# Nanobody variants against a DUF6894 family protein

The target was a DUF6894 family protein from Aureimonas altamirensis.

Target sequence: MPLYFFHVAGAVTINDDVGTVLADDHAACLTLVQSTAEVVKDAGDKFCPSAEVRASVVDRDGHSLMQLKLTLMPQRSAPSRR

Starting nanobody (binder), numbered sequentially: QVQLQESGGGLVQAGGSLRLSCAASGSIFYIVDMGWYRQAPGKEREFVATISSGGSTDYADSVKGRFTISRDNAKNTVYLQMNSLKPEDTAVYYCAVRAITPNPESLRKDYWGQGTQVTVSS

Modelled complex:
């Protein structure tokens, strides 16, 4: 079973130098999505009012499998009134 | 899998100081909270201090002003500086960590150290 490494950059920084053995690339993809969602849930205050996070999974050779990008951008400006 | 390694306990005279350390290792995606709990003989385990990933701290009333919790996120390590120690601080001190791991069966879980003895003599 292959060894995968999970990294996050941006509003949250995670550097995985241990790795996790998972059944295949599909399992690695699901783990990336699920684990990143838990981080965003717990670290939500670090995202407001704006932030970017990039989470990635790589194999043992350093080849990137995929990346999940999350961006929060403010869209509203308060109107001025006298 | 996450493992916690505690150090820094021992015997100290009242009024003295000790610094506890606890390093978290293993497949860790993100550490949410780190903290310290203690258990004296014949008593239930009680809260001592916690620190969030953002640095927010909380303390039990009995240790406020004497103990300071801190963390080094680059090393996944939490510290407890214990000053002005009293005999009633005698206990086994446990490190606790809430972590998110890239393991589908334990994505979010609490982990506990084995404990380190702190003994404060008169």

All structures and binding effects described here were predicted, and none were measured.

## Phe29→Asn and Ile100→Lys

The Phe29→Asn, Ile100→Lys variant was expected to bind less tightly than the running best, at this point the starting design. It could not be placed reliably on the target. In the binder's CDR1, Phe29 had rested against target Phe6, Val8, Ile14, Ser35, Thr36 and Val39, while Ile100 in CDR3 had met target Ser35, Glu38 and Val39. Polar replacements probably suited this largely greasy surface poorly.

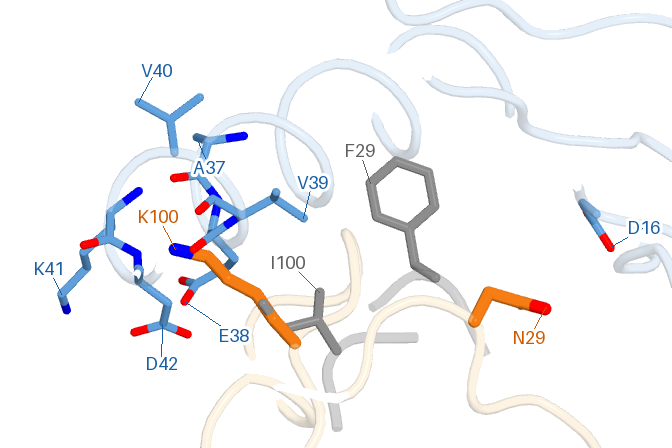
Phe29→Asn and Ile100→Lys, overlaid on the earlier pose near target Asp16, Glu38 and Val39, with old side chains gray, new ones orange and target residues blue. These views use one predicted model apiece and draw its polar contacts as dashes; the description keeps to bonds found in a majority of the models.

## Phe29→Tyr and Lys109→His

Predicted binding, given Phe29→Tyr and Lys109→His, rose sharply, and this variant became the running best. Tyr29 kept the ring against target Phe6 and Ile14, traded its other contacts for Asp16, and hydrogen-bonded to the Phe6 backbone. Binder Pro102 gained a backbone hydrogen bond to target Thr20, while Ser27 lost one to target Gly19. Position 109 in CDR3 made no lasting contact either way, so a polar anchor at 29 was the likelier explanation, though neither swap was tested alone.

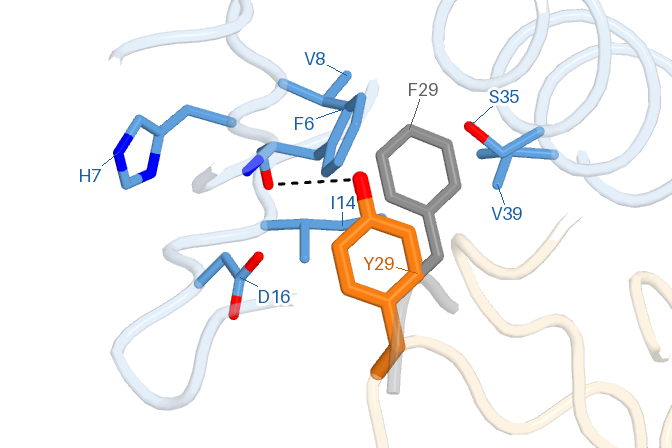
Phe29→Tyr, shown with target Phe6, Ile14 and Asp16.

## Ser27→Arg and Glu105→Gly

With Ser27→Arg and Glu105→Gly applied, modelled binding was enhanced, and both swaps were carried forward. Ser27 in CDR1 had rested on target Val18. Arg27 kept that contact and added a salt bridge to Asp16, packing against Gly19, and hydrogen bonds to Thr20 and the Gly19 backbone. A long, positive side chain plausibly suited this acidic target loop. Position 105 in CDR3 had no stable contact before or after, though glycine may have contributed indirectly.

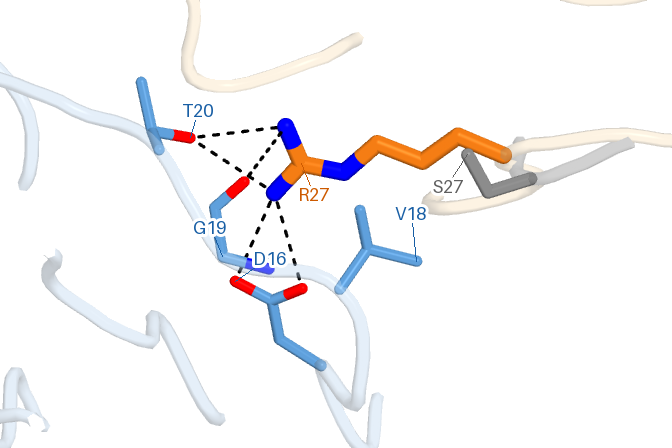
Ser27→Arg, shown with target Asp16, Val18, Gly19 and Thr20.

## Val32→Tyr and Ser53→Tyr

The Val32→Tyr, Ser53→Tyr variant was predicted to bind far less tightly than the running best and was set aside. No dependable complex emerged. Val32 in CDR1 had leaned on target Asp42, and Ser53 in CDR2 had hydrogen-bonded to the same residue. Bulky rings in place of these small side chains may have crowded that part of the target's helix.

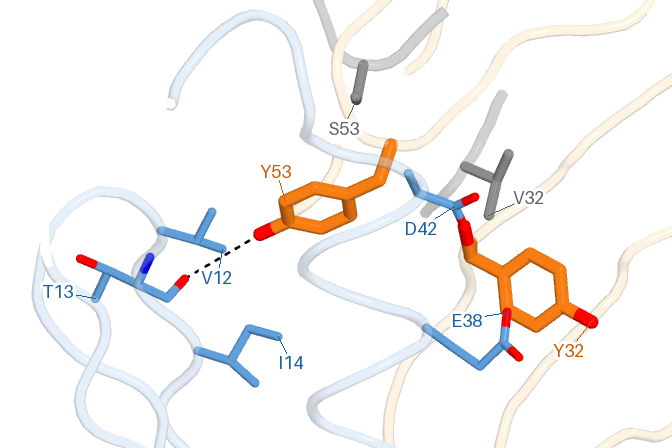
Val32→Tyr and Ser53→Tyr, shown with target Ile14, Glu38 and Asp42.

## Ser53→Asp and Pro102→Thr

Computed binding, given Ser53→Asp and Pro102→Thr, dropped steeply, leaving the running best unchanged. The binder's placement became uncertain. Aspartate put a negative charge where Ser53 had bonded to target Asp42, which could have caused repulsion. Threonine removed the rigid CDR3 ring that had sat on target Phe6, at a position whose backbone bonded to Thr20. Either change could have been responsible.

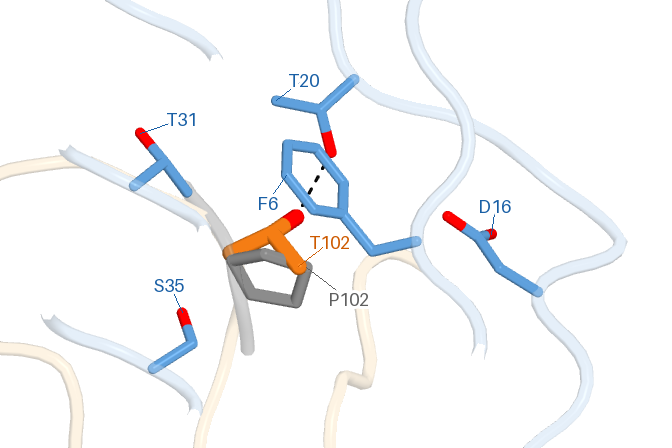
Pro102→Thr, shown with target Phe6, Thr20 and Ser35.

## Tyr29→Trp and Ile100→His

With Tyr29→Trp and Ile100→His applied, predicted binding was greatly reduced, and neither swap was kept. The variant had no convincing bound position. Tryptophan enlarged the ring that had fitted against target Phe6, Ile14 and Asp16. Histidine brought a polar ring to where Ile100 had touched target Glu38 and Val39, and may have matched that surface less well.

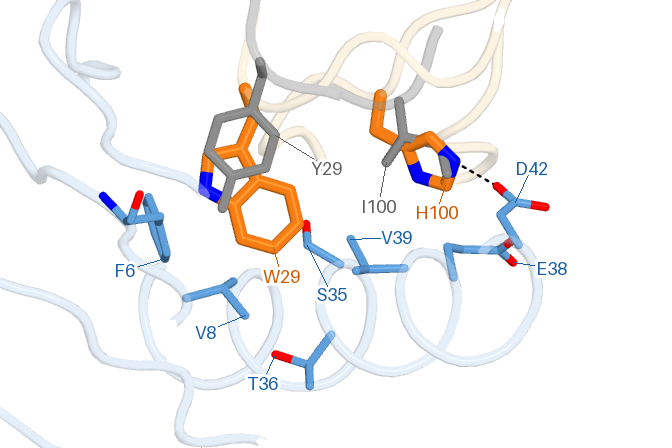
Tyr29→Trp and Ile100→His, shown with target Phe6, Glu38 and Val39.

## Arg27→Thr and Tyr29→Arg

The Arg27→Thr, Tyr29→Arg variant was expected to bind much more weakly than the running best and was discarded. Its position on the target was unresolved. Threonine could not reproduce Arg27's salt bridge to target Asp16. Moving the positive charge to position 29 apparently did not compensate, perhaps because it cost the ring lying against target Phe6 and Ile14.

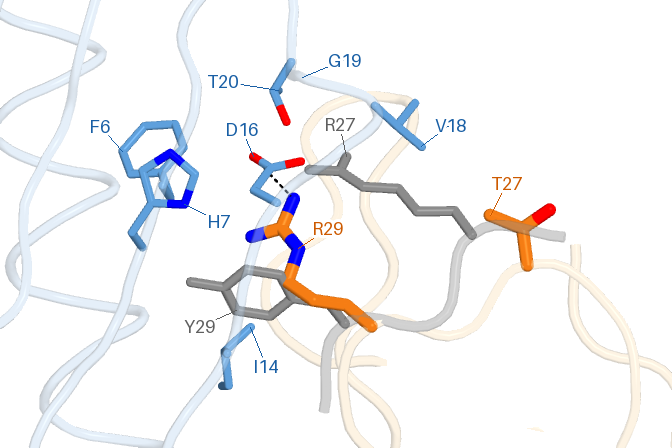
Arg27→Thr and Tyr29→Arg, shown with target Phe6, Ile14, Asp16 and Thr20.

## Tyr30→Arg and Val32→Thr

Modelled binding, given Tyr30→Arg and Val32→Thr, fell heavily, so the running best stood. No trustworthy arrangement was found. Tyr30 in CDR1 had covered target Val12, Ile14, Val39 and Asp42 and hydrogen-bonded to Asp42. Arginine could in principle pair with that aspartate but was probably a poor cover for its hydrophobic neighbours. Threonine also made the binder's Val32 contact with Asp42 more polar.

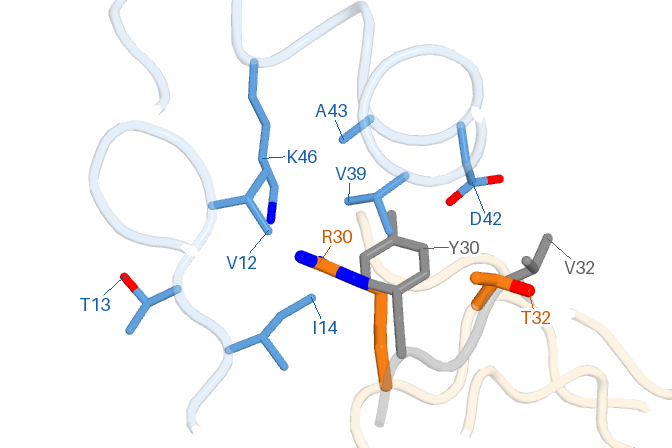
Tyr30→Arg and Val32→Thr, overlaid on the earlier pose near target Val12, Ile14, Val39 and Asp42.

## Tyr29→Lys and Tyr30→Arg

With Tyr29→Lys and Tyr30→Arg applied, computed binding was severely reduced, and the pair was dropped. The binder could not be positioned with confidence. Both tyrosines had lain against target Ile14, with Tyr29 also on Phe6 and Tyr30 on Val39. Although acidic target residues bordered this patch, flexible charged chains seemed unable to stand in for the rings.

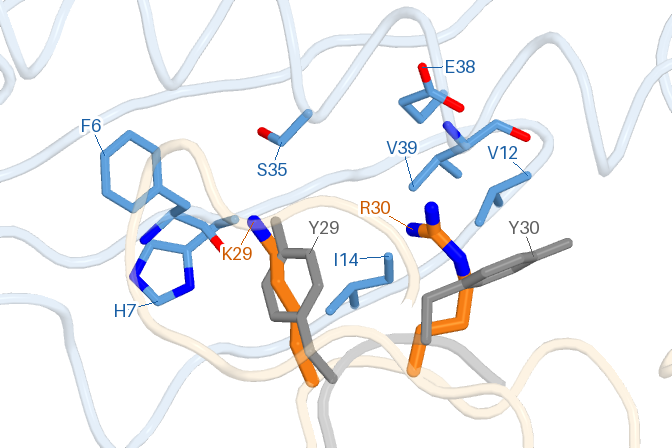
Tyr29→Lys and Tyr30→Arg, overlaid on the earlier pose near target Phe6, Ile14 and Val39.

## Tyr29→Trp and Ile100→Thr

The Tyr29→Trp, Ile100→Thr variant was predicted to bind far less tightly than the running best and was not kept. Trp29 preserved the tyrosine's contacts, including the hydrogen bond to the target's Phe6 backbone, and also reached Ser35 and Val39. However, Thr100 lost target Val39 and only grazed Glu38, while binder Arg27 lost its hold on target Asp16 and Gly19. These losses may have outweighed the larger ring's extra reach.

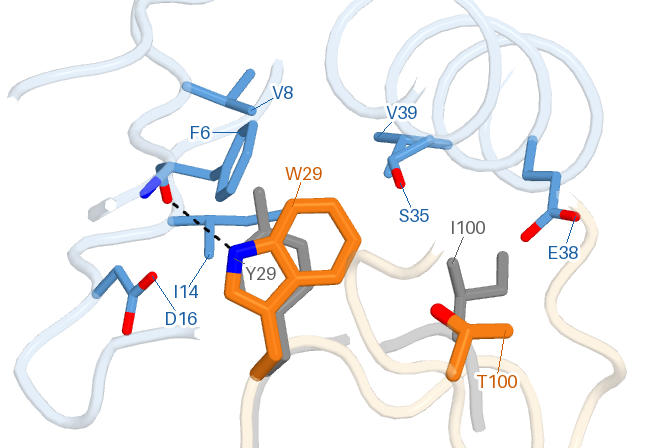
Tyr29→Trp and Ile100→Thr, shown with target Phe6, Asp16, Glu38 and Val39.

## Asn103→Ser and Leu107→Pro

Predicted binding, given Asn103→Ser and Leu107→Pro, rose, making this the running best. Both swaps lay in CDR3. Asn103 had brushed target Thr20, and Ser103 brushed both Thr20 and Thr31. Pro107 met the same target helix residues as leucine had, Gln34, Ser35 and Glu38, and binder Pro102 gained contact with Ser35. Such small contact changes did not clearly explain the gain, though proline may have stiffened the loop in a useful shape.

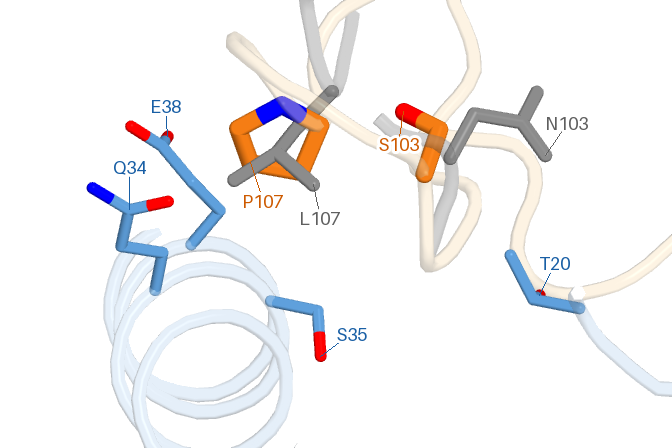
Asn103→Ser and Leu107→Pro, shown with target Thr20, Gln34, Ser35 and Glu38.

## Tyr29→Ile and Tyr30→Asn

With Tyr29→Ile and Tyr30→Asn applied, modelled binding was much reduced, and the running best was retained. The complex was poorly defined. Isoleucine was hydrophobic, but its side chain could not make Tyr29's hydrogen bond to the target's Phe6 backbone. Asparagine could form hydrogen bonds, but probably could not span target Ile14, Val39 and Asp42 as Tyr30 had.

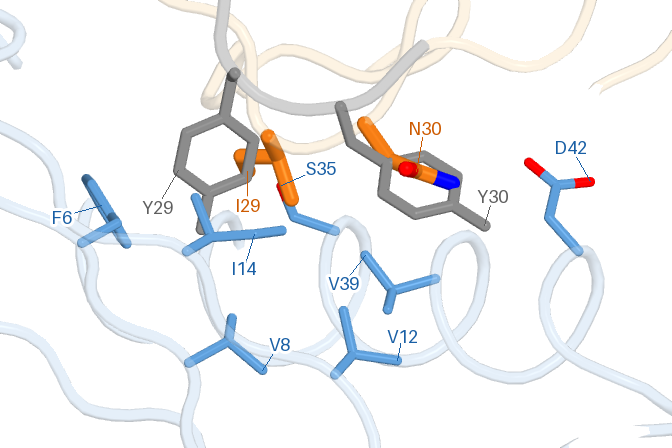
Tyr29→Ile and Tyr30→Asn, shown with target Phe6, Ile14, Val39 and Asp42.

## Tyr29→Val and Arg108→Ala

The Tyr29→Val, Arg108→Ala variant was expected to bind far more weakly than the running best and was set aside. It gave no reliable bound structure. Valine was probably too short to fill the space by target Phe6, Ile14 and Asp16. Alanine removed the salt bridge from Arg108 in CDR3 to target Glu38. It also removed a positive charge close to target Lys41, but any relief was apparently insufficient.

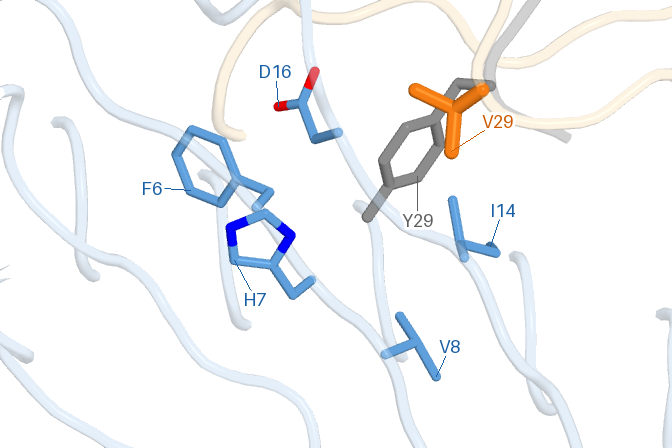
Tyr29→Val, overlaid on the earlier pose near target Phe6, Ile14 and Asp16.

## Tyr29→Phe and Pro102→Tyr

Computed binding, given Tyr29→Phe and Pro102→Tyr, dropped sharply, and neither swap was carried forward. Tyr102 kept the proline's contacts, added target Val8, Thr31 and Leu32, and hydrogen-bonded to Thr36. Phe29, however, lost both the packing and the hydrogen bond with target Phe6. Binder Arg27, Tyr30 and Pro107 also gave up contact with target Gly19, Ile14 and Gln34, respectively. The new ring may have gained its place by unsettling the rest of the interface.

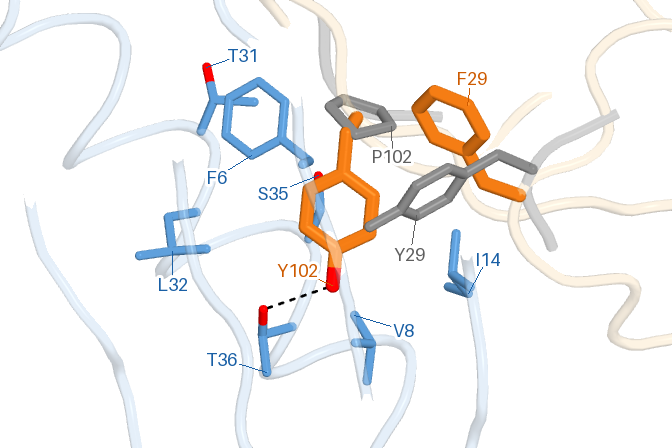
Tyr29→Phe and Pro102→Tyr, shown with target Phe6, Val8, Leu32 and Thr36.

## Tyr29→Phe and Tyr30→Arg

With Tyr29→Phe and Tyr30→Arg applied, predicted binding was strongly reduced, and the variant was discarded. Its placement was unreliable. Position 29 stayed aromatic but lost the hydroxyl available to bond with the target's Phe6 backbone, and position 30 lost its ring over target Ile14 and Val39. Arg30 had now accompanied a large predicted loss with several different partner swaps, suggesting that it suited this site poorly.

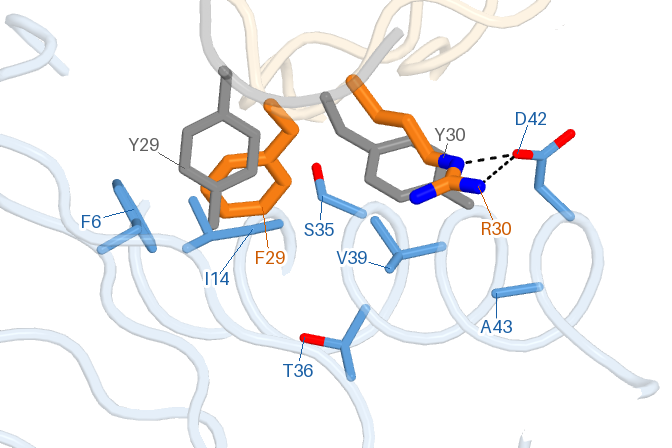
Tyr29→Phe and Tyr30→Arg, shown with target Phe6, Ile14, Val39 and Asp42.

## Tyr29→Phe and Ile100→Val

The Tyr29→Phe, Ile100→Val variant was predicted to bind less tightly than the running best and was not kept. Phe29 still touched target Phe6, Ile14 and Asp16 but lacked the hydrogen bond to the Phe6 backbone. Val100 retained target Glu38 and Val39 and added Ser35, which binder Pro102 lost. With packing largely preserved, the missing hydrogen bond was a plausible cause, although the smaller residue at 100 may have contributed.

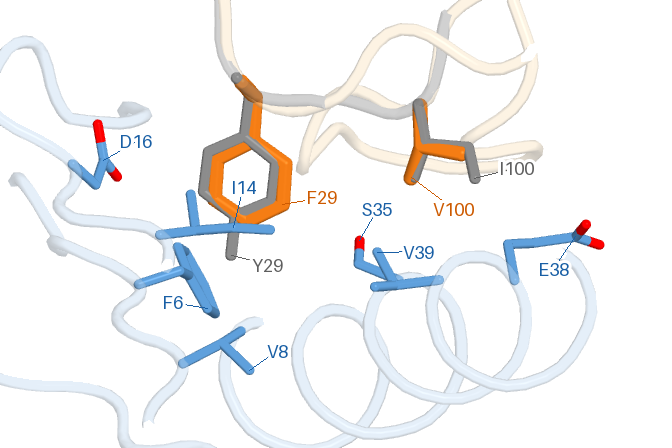
Tyr29→Phe and Ile100→Val, shown with target Phe6, Ile14, Glu38 and Val39.

## Tyr30→Phe and Val32→Gly

Modelled binding, given Tyr30→Phe and Val32→Gly, dropped, so the running best stood. Phe30 kept target Ile14 and Val39 and added Val12, but lost its packing and hydrogen bond with Asp42. Gly32 scarcely reached Asp42, and binder Ser53 lost its bond there too. New hydrogen bonds from binder Ser52 and Ser56 to target Asp45 apparently did not make up for releasing Asp42.

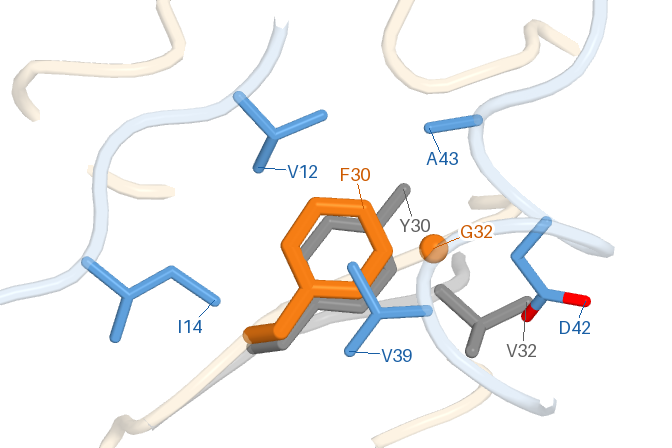
Tyr30→Phe and Val32→Gly, shown with target Val12, Ile14, Val39 and Asp42.

## Arg27→Val and Tyr30→Val

With Arg27→Val and Tyr30→Val applied, computed binding was greatly reduced, and both swaps were dropped. No credible complex was obtained. Valine's side chain could supply neither Arg27's polar links to target Asp16, Gly19 and Thr20 nor Tyr30's hydrogen bond to target Asp42. Short hydrophobic residues probably left CDR1 poorly anchored at both sites.

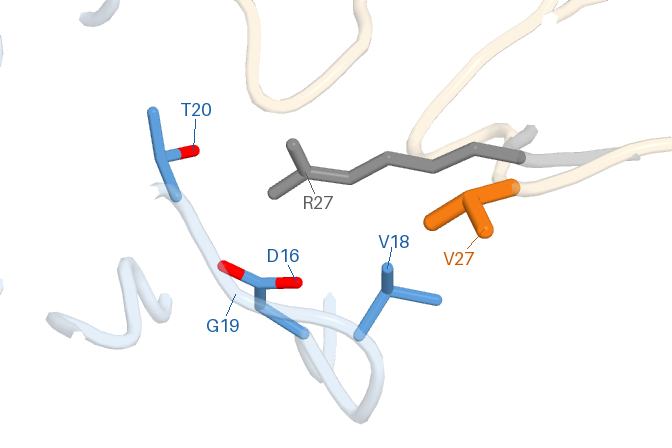
Arg27→Val, overlaid on the earlier pose near target Asp16, Val18, Gly19 and Thr20.

## Arg27→Ser and Tyr29→Phe

The Arg27→Ser, Tyr29→Phe variant was expected to bind far less tightly than the running best and was not kept. It could not be placed with confidence. The swaps restored the starting CDR1, removing the groups that had bonded to target Asp16 and the Phe6 backbone. This suggested that the accumulated CDR3 swaps could not sustain the predicted gain by themselves.

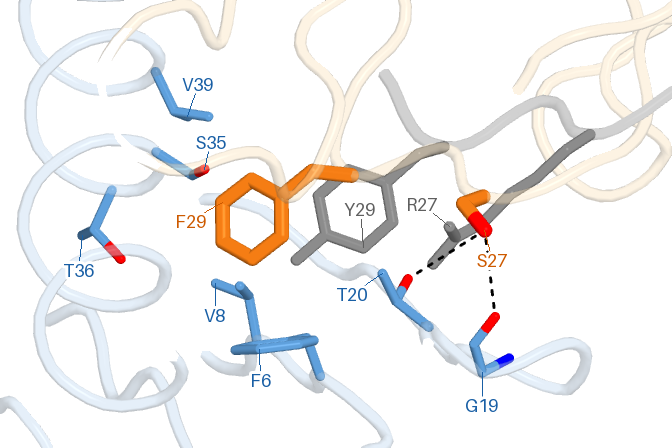
Arg27→Ser and Tyr29→Phe, shown with target Phe6, Gly19, Thr20 and Val39.

## Final design

The overall best carried Ser27→Arg, Phe29→Tyr, Asn103→Ser, Glu105→Gly, Leu107→Pro and Lys109→His. It was predicted to bind far better than the starting design, with a confidently modelled interface.

Final sequence: QVQLQESGGGLVQAGGSLRLSCAASGRIYYIVDMGWYRQAPGKEREFVATISSGGSTDYADSVKGRFTISRDNAKNTVYLQMNSLKPEDTAVYYCAVRAITPSPGSPRHDYWGQGTQVTVSS

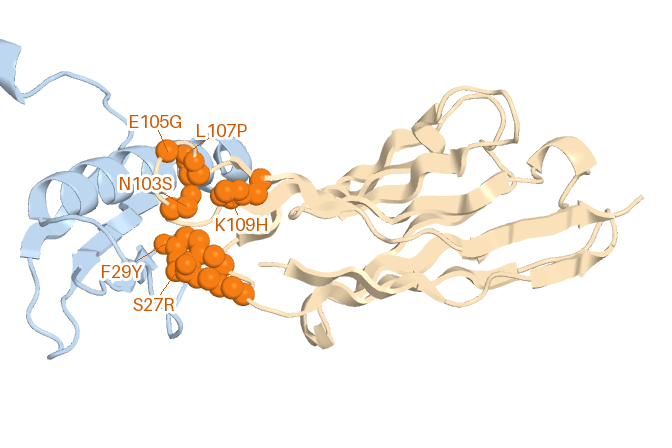
The whole final complex, with the target pale blue, the binder pale orange and side chains that differ from the start as orange spheres.

## What the target wanted from a binder

The predictions favored CDR1 side chains that combined packing with a polar anchor. Binder Tyr29 covered target Phe6 and Ile14 while bonding to the Phe6 backbone, and Tyr30 covered Ile14 and Val39 while bonding to Asp42. Position 27 did best with a long, positive arginine reaching the target loop from Asp16 to Thr20. Around target Asp42, a compact valine at 32 and a small hydrogen-bond donor at 53 were preferred.

In CDR3, the predictions favored hydrophobic Ile100 against target Glu38 and Val39, Pro102 against Phe6, Pro107 along the helix, and Arg108 paired with Glu38. Binder Pro104 rested on target Leu22 but was never varied. Ser103, Gly105 and His109 made little or no contact, and their individual value remained unknown.

Since swaps always came in pairs, these preferences were inferences. The predictions argued against losing the ring or hydroxyl at 29 or 30, placing polar residues at 100, adding bulk at 32, 53 or 102, setting a negative charge beside target Asp42, and removing either arginine salt bridge. New contacts were not favored when they came at the expense of these anchors.